User: What is the target?

Model: It is a bacterial GIY-YIG domain-containing protein, possibly just one domain of it, and the binder is a nanobody. All structures and outcomes here are computed, so every change in binding is a prediction rather than a measurement.

User: These are the starting sequences, each numbered sequentially rather than by an antibody scheme.

Target: MARWFCYLLECADGSLYTGITPALERRVRRHNDGSASKYTRARRPVRLVWAEPWPDRASASRREWHVKRLPRVAKRTLALRGAETR

Nanobody: QVKLEESGGGLVQAGGSLRLSCAASERTASSYNMAWFRQAPGAEREFVAVISGSSGSTYYADSVKGRFTISRDNAKVTVYLQMNNLKREDTAVYFCAVNQLRRIGTDSEFYVYWGQGTQVTVSS

Computed backbone of the complex, before any changes:
Amino acid sequence: MARWFCYLLECADGSLYTGITPALERRVRRHNDGSASKYTRARRPVRLVWAEPWPDRASASRREWHVKRLPRVAKRTLALRGAETR
Amino acid sequence: QVKLEESGGGLVQAGGSLRLSCAASERTASSYNMAWFRQAPGAEREFVAVISGSSGSTYYADSVKGRFTISRDNAKVTVYLQMNNLKREDTAVYFCAVNQLRRIGTDSEFYVYWGQGTQVTVSS
Repeated sequence: MARWFCYLLECADGSLYTGITPALERRVRRHNDGSASKYTRARRPVRLVWAEPWPDRASASRREWHVKRLPRVAKRTLALRGAETR
Repeated sequence: QVKLEESGGGLVQAGGSLRLSCAASERTASSYNMAWFRQAPGAEREFVAVISGSSGSTYYADSVKGRFTISRDNAKVTVYLQMNNLKREDTAVYFCAVNQLRRIGTDSEFYVYWGQGTQVTVSS
């Protein structure tokens, strides 16, 4: 059963993008190819700075909602921890 | 976008040595954690070794500890895997992988740039 990830990307302008995916490698590639979202396409290159595994899409989506609402400082704190294993 | 090219694979007798190389397309080695994974036919990809981009600290899978050494050349953005005392169970395709996360990890799903792999075959 495939895991889902909630993740943060750092964009070229220093802004942070929150998303979810079952496949981090493919998702980061699509962002940098310009085929994932308008926000990141305009701010390439992007790099993965944080990810957190969840057992399913629903739980990853709930985490995404919470992370999107965090202040920038709190998002930066997540990024300082790097990848997390659950 | 980091592109990775592995080289140095081949056929070697048990007890022998090989040195794998992985060249990165960008001069970002000081910011990248660089790792080797391997995959035998019908098996899941398994962690072999990693070197931290920031500290140069290394970590090895128990099955290769003491036999394999990971190192890098910051001037060339190249990572090496020196494999000594090779065993038949070391036969696999070896992949170089990188990420830009603060902490090193052994879970392949957190590595977002991968090479195409180089075959290592250990005979007898």

Where is the site?

Model: It spans the target's strand residues Phe5 and Arg47 to Pro53, helical stretches around Leu24 and Leu80, and loop residues such as Arg3 and Ala83. The nanobody reaches it mainly through CDR3. Each candidate is compared with the reference, the best design so far, initially this starting sequence.

User: What does Leu101Phe + Arg102Ser + Phe110Ser do? All are in CDR3.

Model: Leu101 rests on the target's Leu48, Val49 and Ala83, Arg102 on its Leu80, and Phe110 on its Phe5, Leu24, Ala51, Pro53 and Ala83. The candidate is predicted to destabilize the complex greatly, and no reliable pose emerges. Two serines probably cover this nonpolar surface poorly, though no substitution can be singled out.

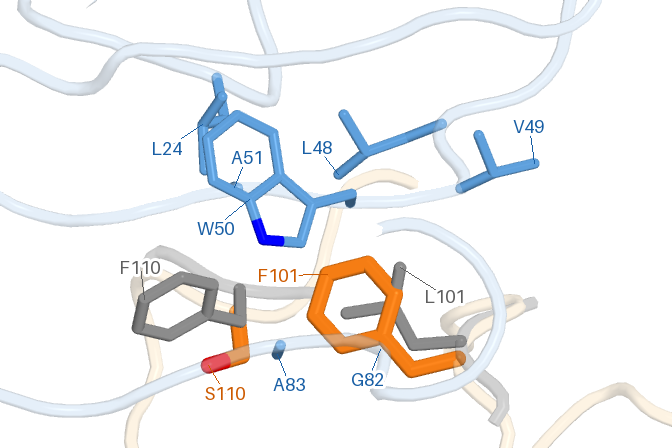
Leu101Phe and Phe110Ser are overlaid on the reference pose near the target's Leu24, Leu48 and Ala83, with old side chains gray, new ones orange and target residues blue. Here and below, any dashes link polar atoms that lie close in one sampled model; the text follows the consensus of the predictions, so the two can differ.

User: And Tyr111Leu + Tyr113Phe, further along CDR3?

Model: Tyr111 only grazes the target's Glu25, and Tyr113 its Val28, Asn32 and Val46. The pair is predicted to destabilize the complex severely, leaving the pose uncertain. Such light contacts do not explain that; one or both tyrosines may support the loop's shape.

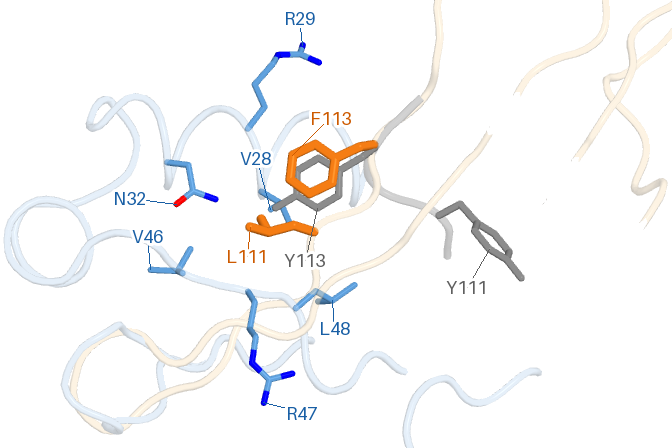
Tyr111Leu and Tyr113Phe are overlaid on the reference pose near the target's Val28, Asn32 and Val46.

User: What about Glu109Gly?

Model: Glu109, in CDR3, lies against the target's Phe5. Glycine is predicted to stabilize the complex, and this candidate becomes the reference. Gly109 just brushes the target's Phe5 and Leu24, so the benefit may come from removing a charged group from a nonpolar edge, or from letting the backbone turn more freely.

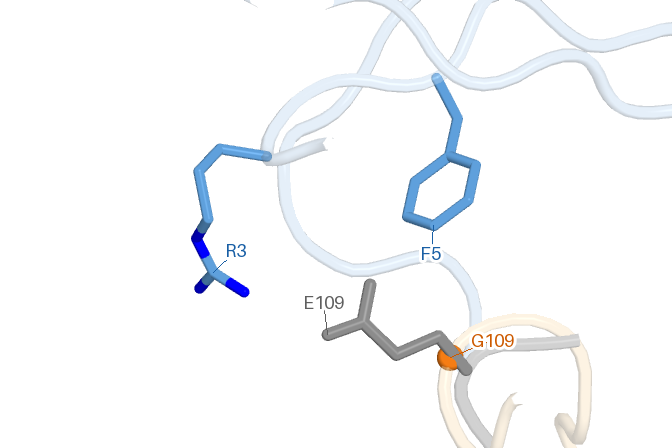
Glu109Gly is shown with the target's Arg3 and Phe5.

User: How does Tyr111Lys fare?

Model: Tyr111 has only its faint contact with the target's Glu25. Lysine is predicted to destabilize the complex strongly, and no dependable pose results. Although it could in principle pair with the glutamate, the tyrosine evidently matters more, perhaps because its ring braces CDR3.

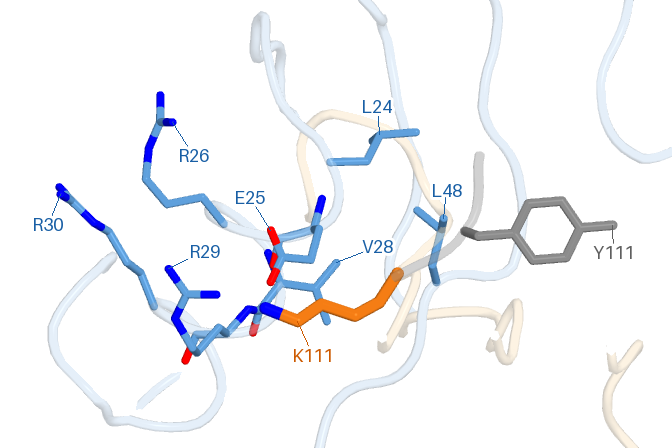
Tyr111Lys is overlaid on the reference pose near the target's Glu25, Arg26 and Arg29.

User: What happens with Ser31Asp + Tyr32Asp + Gly105Thr?

Model: Ser31 and Tyr32 in CDR1 and Gly105 in CDR3 have no consistent contact with the target. Together the substitutions are predicted to stabilize the complex, and all three enter the reference. The new residues make no lasting contact either, so the reason is unclear. Added negative charge might suit this arginine-rich target, or threonine might restrain the loop.

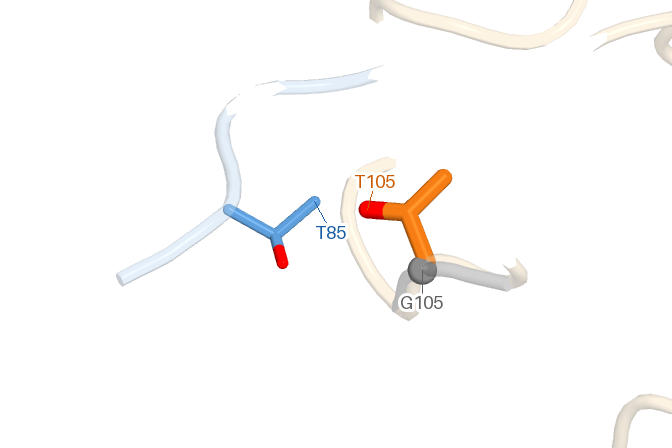
Gly105Thr is shown with the target's Thr85.

User: And Arg102Lys + Asp107Asn?

Model: Arg102 leans on the target's Leu80, while Asp107, also in CDR3, forms a salt bridge with its Arg3. This candidate is predicted to destabilize the complex greatly. Lys102 still meets Leu80, but neutral Asn107 loses the bridge and merely skims the target's Arg86. The lost charge pair is a plausible cause, although lysine may contribute.

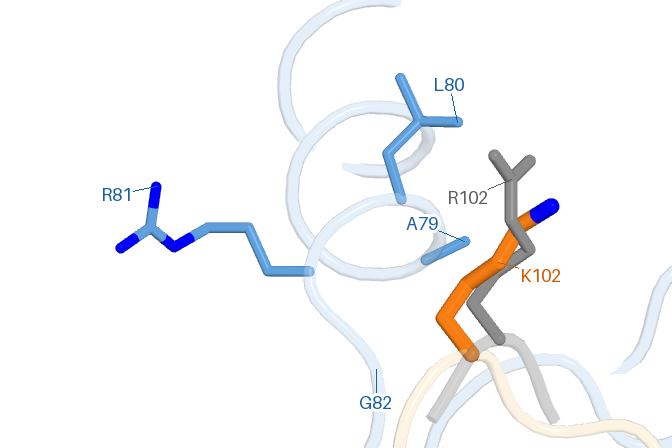
Arg102Lys is shown with the target's Ala79, Leu80 and Arg81.

User: What does Phe110Ala do?

Model: In the reference, Phe110 sits among the target's Phe5, Ala51, Pro53 and Ala83. Alanine is predicted to destabilize the complex severely, with no trustworthy pose. A methyl group cannot fill the space of a ring, which suggests that Phe110 is a hydrophobic anchor.

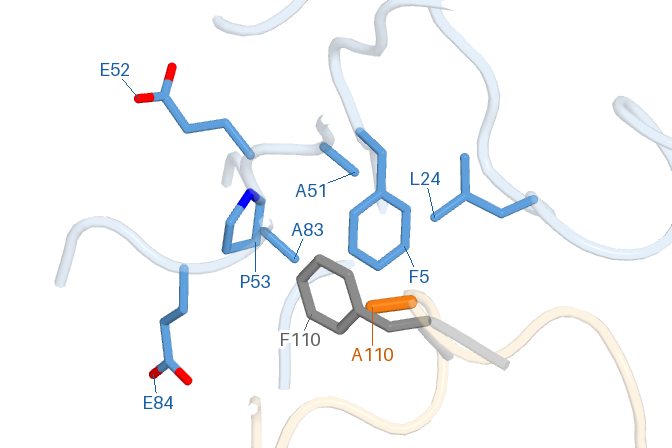
Phe110Ala is overlaid on the reference pose among the target's Phe5, Ala51, Pro53 and Ala83.

User: How about Arg103Met?

Model: Arg103, in CDR3, lies along the target's Arg81. Methionine is predicted to leave the complex about as stable as before, so the reference keeps arginine. Met103 contacts the target's Ala83 instead, apparently trading one modest contact for another.

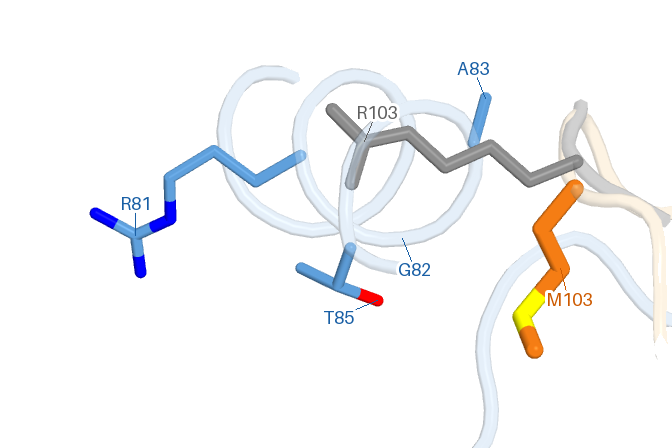
Arg103Met is shown with the target's Arg81 and Ala83.

User: What comes of Ile104Asn + Gly109Trp?

Model: Ile104, in CDR3, has no regular target contact, and Gly109 lightly touches the target's Arg3, Phe5 and Leu24. The two are predicted to destabilize the complex greatly, and the pose becomes uncertain. Tryptophan may be too bulky here, or the loop may need its isoleucine internally.

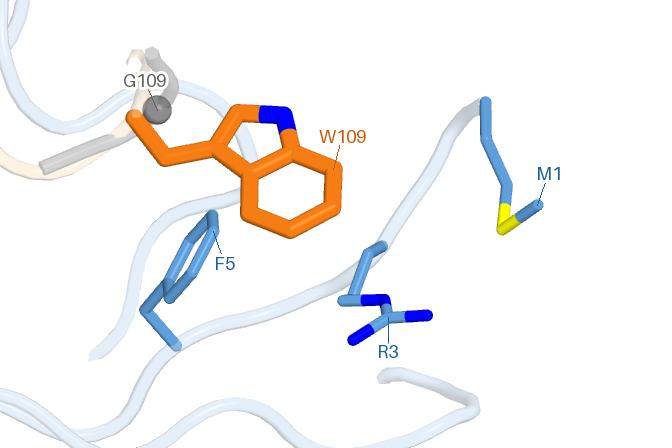
Gly109Trp is overlaid on the reference pose near the target's Met1, Arg3 and Phe5.

User: And Asp107Gly + Tyr113Arg?

Model: Asp107 holds the salt bridge to the target's Arg3, and Tyr113 grazes its Asn32. The combination is predicted to destabilize the complex. Neither new residue keeps a stable contact. This again points toward the bridge, though putting another arginine near a positively charged target could also cost something.

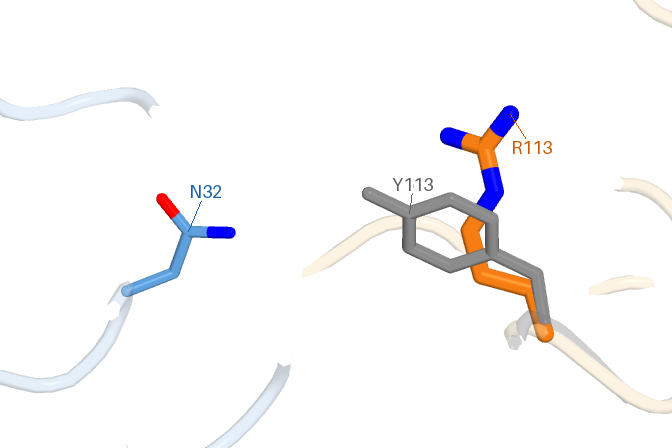
Tyr113Arg is shown with the target's Asn32.

User: What about Met34Trp + Gly53Trp?

Model: The nanobody's Met34 in CDR1 and Gly53 in CDR2 make no persistent target contact. The pair is predicted to stabilize the complex and joins the reference. Neither tryptophan engages the target, but Leu101 now also reaches the target's Gly82, and Thr105 its Ala83. The added bulk may reposition CDR3 indirectly, and the two contributions cannot be separated.

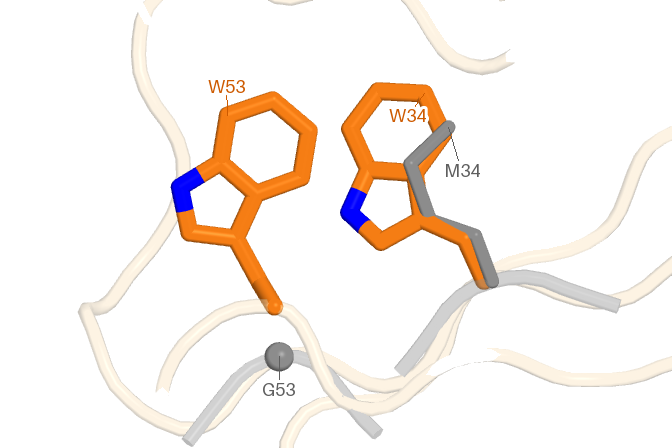
Met34Trp and Gly53Trp are shown, with no target residue close enough to be drawn.

User: How does Arg103Met fare in this reference?

Model: Arg103 now only skims the target's Arg81 and Ala83. Here methionine is predicted to destabilize the complex. It skims the same residues, but the newly gained contacts of Leu101 and Thr105 disappear. Arginine may help hold this particular loop arrangement, which would explain why the same substitution was neutral earlier.

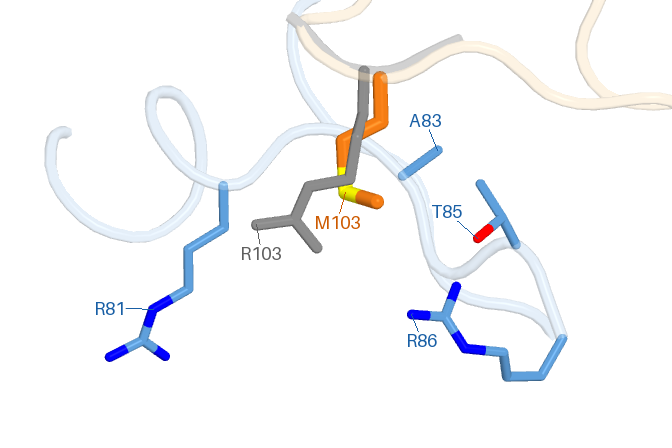
Arg103Met is shown with the target's Arg81, Ala83 and Thr85.

User: What does Leu101Tyr + Arg102Lys + Tyr113Gly do?

Model: Leu101 nestles against the target's Leu48, Val49, Trp50, Gly82 and Ala83. Arg102 meets the target's Leu80, and Tyr113 brushes its Asn32 and Val46. The set is predicted to destabilize the complex strongly. Tyr101 keeps leucine's partners, and Gln100 gains a hydrogen bond to the backbone of the target's Leu48. However, Lys102 and Gly113 lose contact, Thr105 leaves the target's Ala83, and Val112 leaves its Val28, suggesting that the loop shifts.

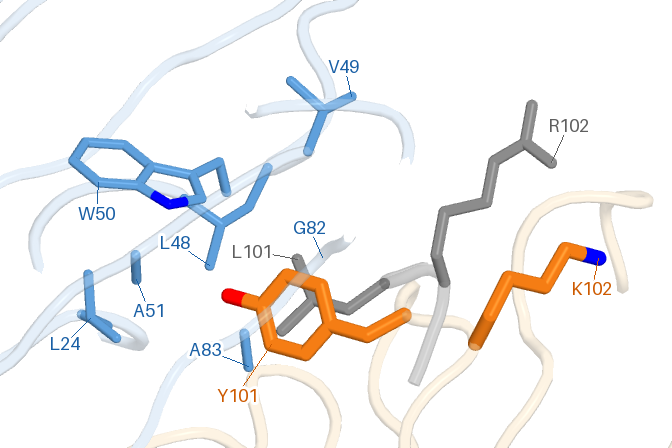
Leu101Tyr and Arg102Lys are shown with the target's Leu48, Val49, Trp50 and Ala83.

User: And Tyr111Ser + Tyr113Glu?

Model: Tyr111 lightly touches the target's Glu25, and Tyr113 its Asn32 and Val46. These substitutions are predicted to destabilize the complex severely, with no reliable pose. Every candidate replacing Tyr111 behaves this way, which fits a structural role, though Glu113 may add to the loss.

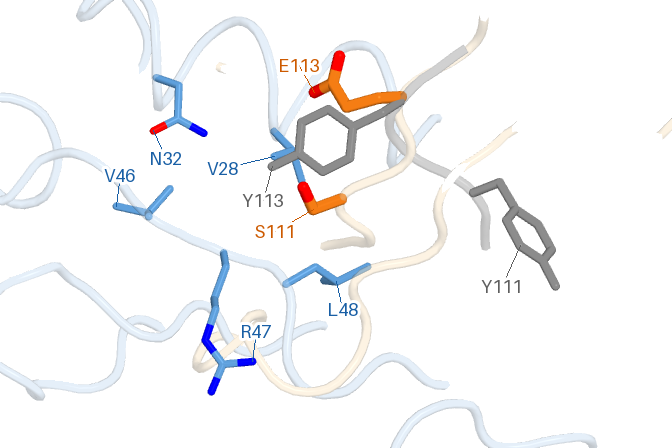
Tyr111Ser and Tyr113Glu are overlaid on the reference pose near the target's Val28, Asn32 and Val46.

User: What happens with Leu101Pro + Gly109Asn + Val112Thr?

Model: Leu101 covers the target's patch around Val49, Gly109 grazes its Arg3, Phe5 and Leu24, and Val112, also in CDR3, rests on its Leu24, Glu25 and Val28. The candidate is predicted to destabilize the complex greatly, and its pose is unresolved. Proline constrains the backbone, asparagine adds bulk, and threonine brings a hydroxyl to a largely nonpolar contact; any could be responsible.

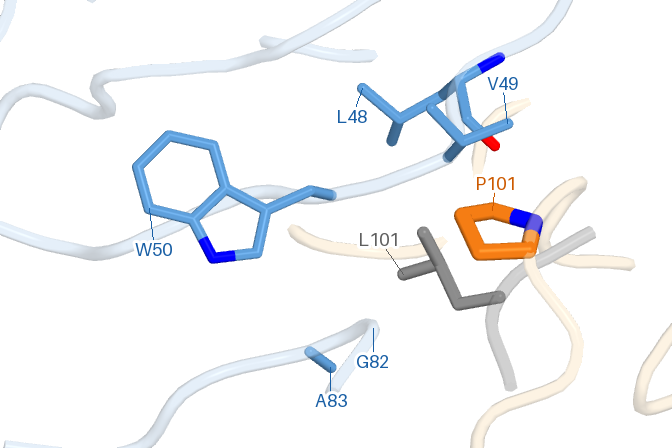
Leu101Pro is overlaid on the reference pose near the target's Leu48, Val49 and Trp50.

User: How about Gly109Val?

Model: Gly109 sits at the fringe of the target's Arg3, Phe5 and Leu24. Valine is predicted to destabilize the complex. Yet Val109 presses on the target's Phe5, Phe110 gains its Leu24, and the backbone of Gln100 hydrogen-bonds to its Arg47. Those gains do not explain the result. Since glycine outperforms both glutamate and valine, backbone freedom or small size seems more important than hydrophobicity.

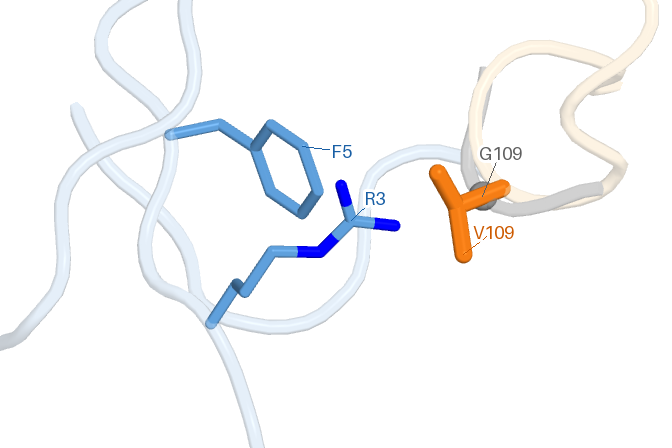
Gly109Val is shown with the target's Arg3 and Phe5.

User: And Arg102His + Gly109Tyr?

Model: Arg102 lies on the target's Leu80, and Gly109 is in slight contact with its Arg3, Phe5 and Leu24. Together they are predicted to destabilize the complex strongly. His102 retains Leu80 and Tyr109 settles on Phe5, so no lost packing accounts for it. Giving up glycine is a likely factor, with histidine's share unknown.

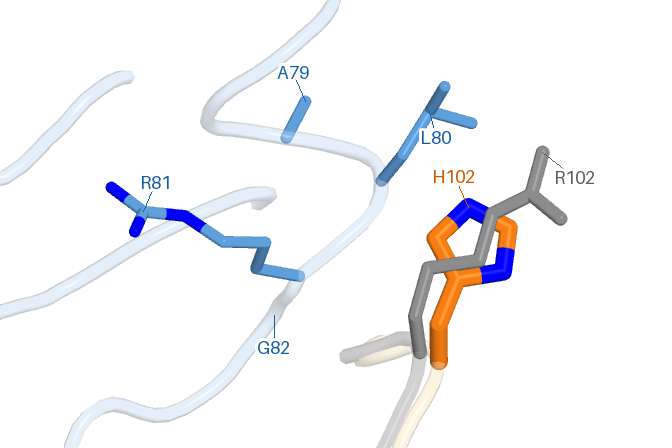
Arg102His is shown with the target's Ala79, Leu80 and Arg81.

User: What does Gln100Glu + Leu101Phe + Arg102Lys do?

Model: Gln100, in CDR3, rests against the target's Arg47, Leu101 against its patch around Val49, and Arg102 against its Leu80. The three are predicted to destabilize the complex. All keep their partners, and Phe110 gains the target's Leu24, so the contacts offer no explanation. Glu100 shows no salt bridge to Arg47, and the original side chains may simply fit better.

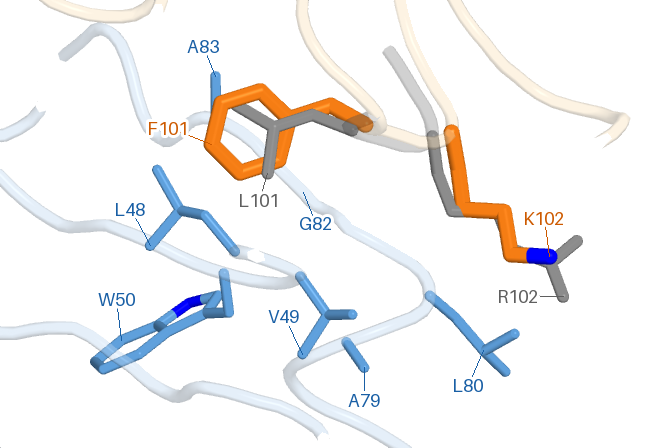
Leu101Phe and Arg102Lys are shown with the target's Leu48, Val49, Leu80 and Ala83.

User: Which design comes out best?

Model: It carries Ser31Asp + Tyr32Asp + Met34Trp + Gly53Trp + Gly105Thr + Glu109Gly. Relative to the start, these are predicted to stabilize the complex greatly, and the interface is modelled with confidence.

Its sequence is: QVKLEESGGGLVQAGGSLRLSCAASERTASDDNWAWFRQAPGAEREFVAVISWSSGSTYYADSVKGRFTISRDNAKVTVYLQMNNLKREDTAVYFCAVNQLRRITTDSGFYVYWGQGTQVTVSS

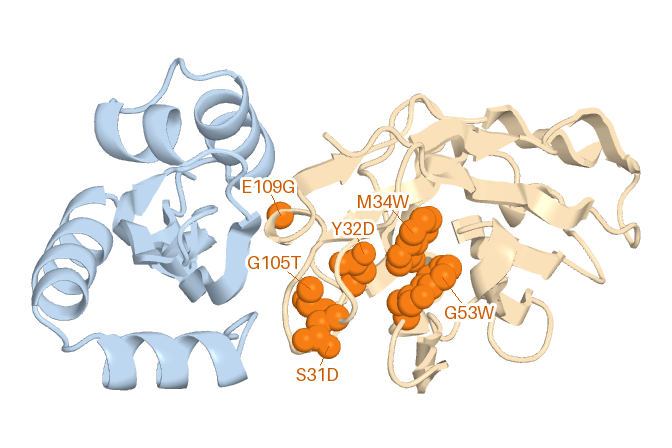
The whole final complex is shown with the target pale blue, the binder pale orange, and side chains that differ from the start as orange spheres.

User: What does this target want from a binder?

Model: The predictions favor a CDR3 that covers its nonpolar surface, with an aromatic Phe110 against the target's Phe5, Ala51, Pro53 and Ala83, and aliphatic Leu101 and Val112 against the strand around Val49 and the helix around Val28. At the edges, acidic Asp107 pairs with the target's Arg3, and the long side chains of Gln100 and Arg102 rest on its Arg47 and Leu80. Thr105 meets the target's Ala83, and framework Trp114 its Glu25.

Single substitutions support keeping Phe110, Tyr111, Gly109 and, alongside the two new tryptophans, Arg103. The evidence for positions 100, 101, 102, 107, 112 and 113 comes only from combinations, as does that for Thr105, the CDR1 aspartates and the tryptophans at 34 and 53. The predictions argue against shrinking Phe110, replacing Tyr111 or adding a side chain at 109, and, less firmly, against removing the charge at 107.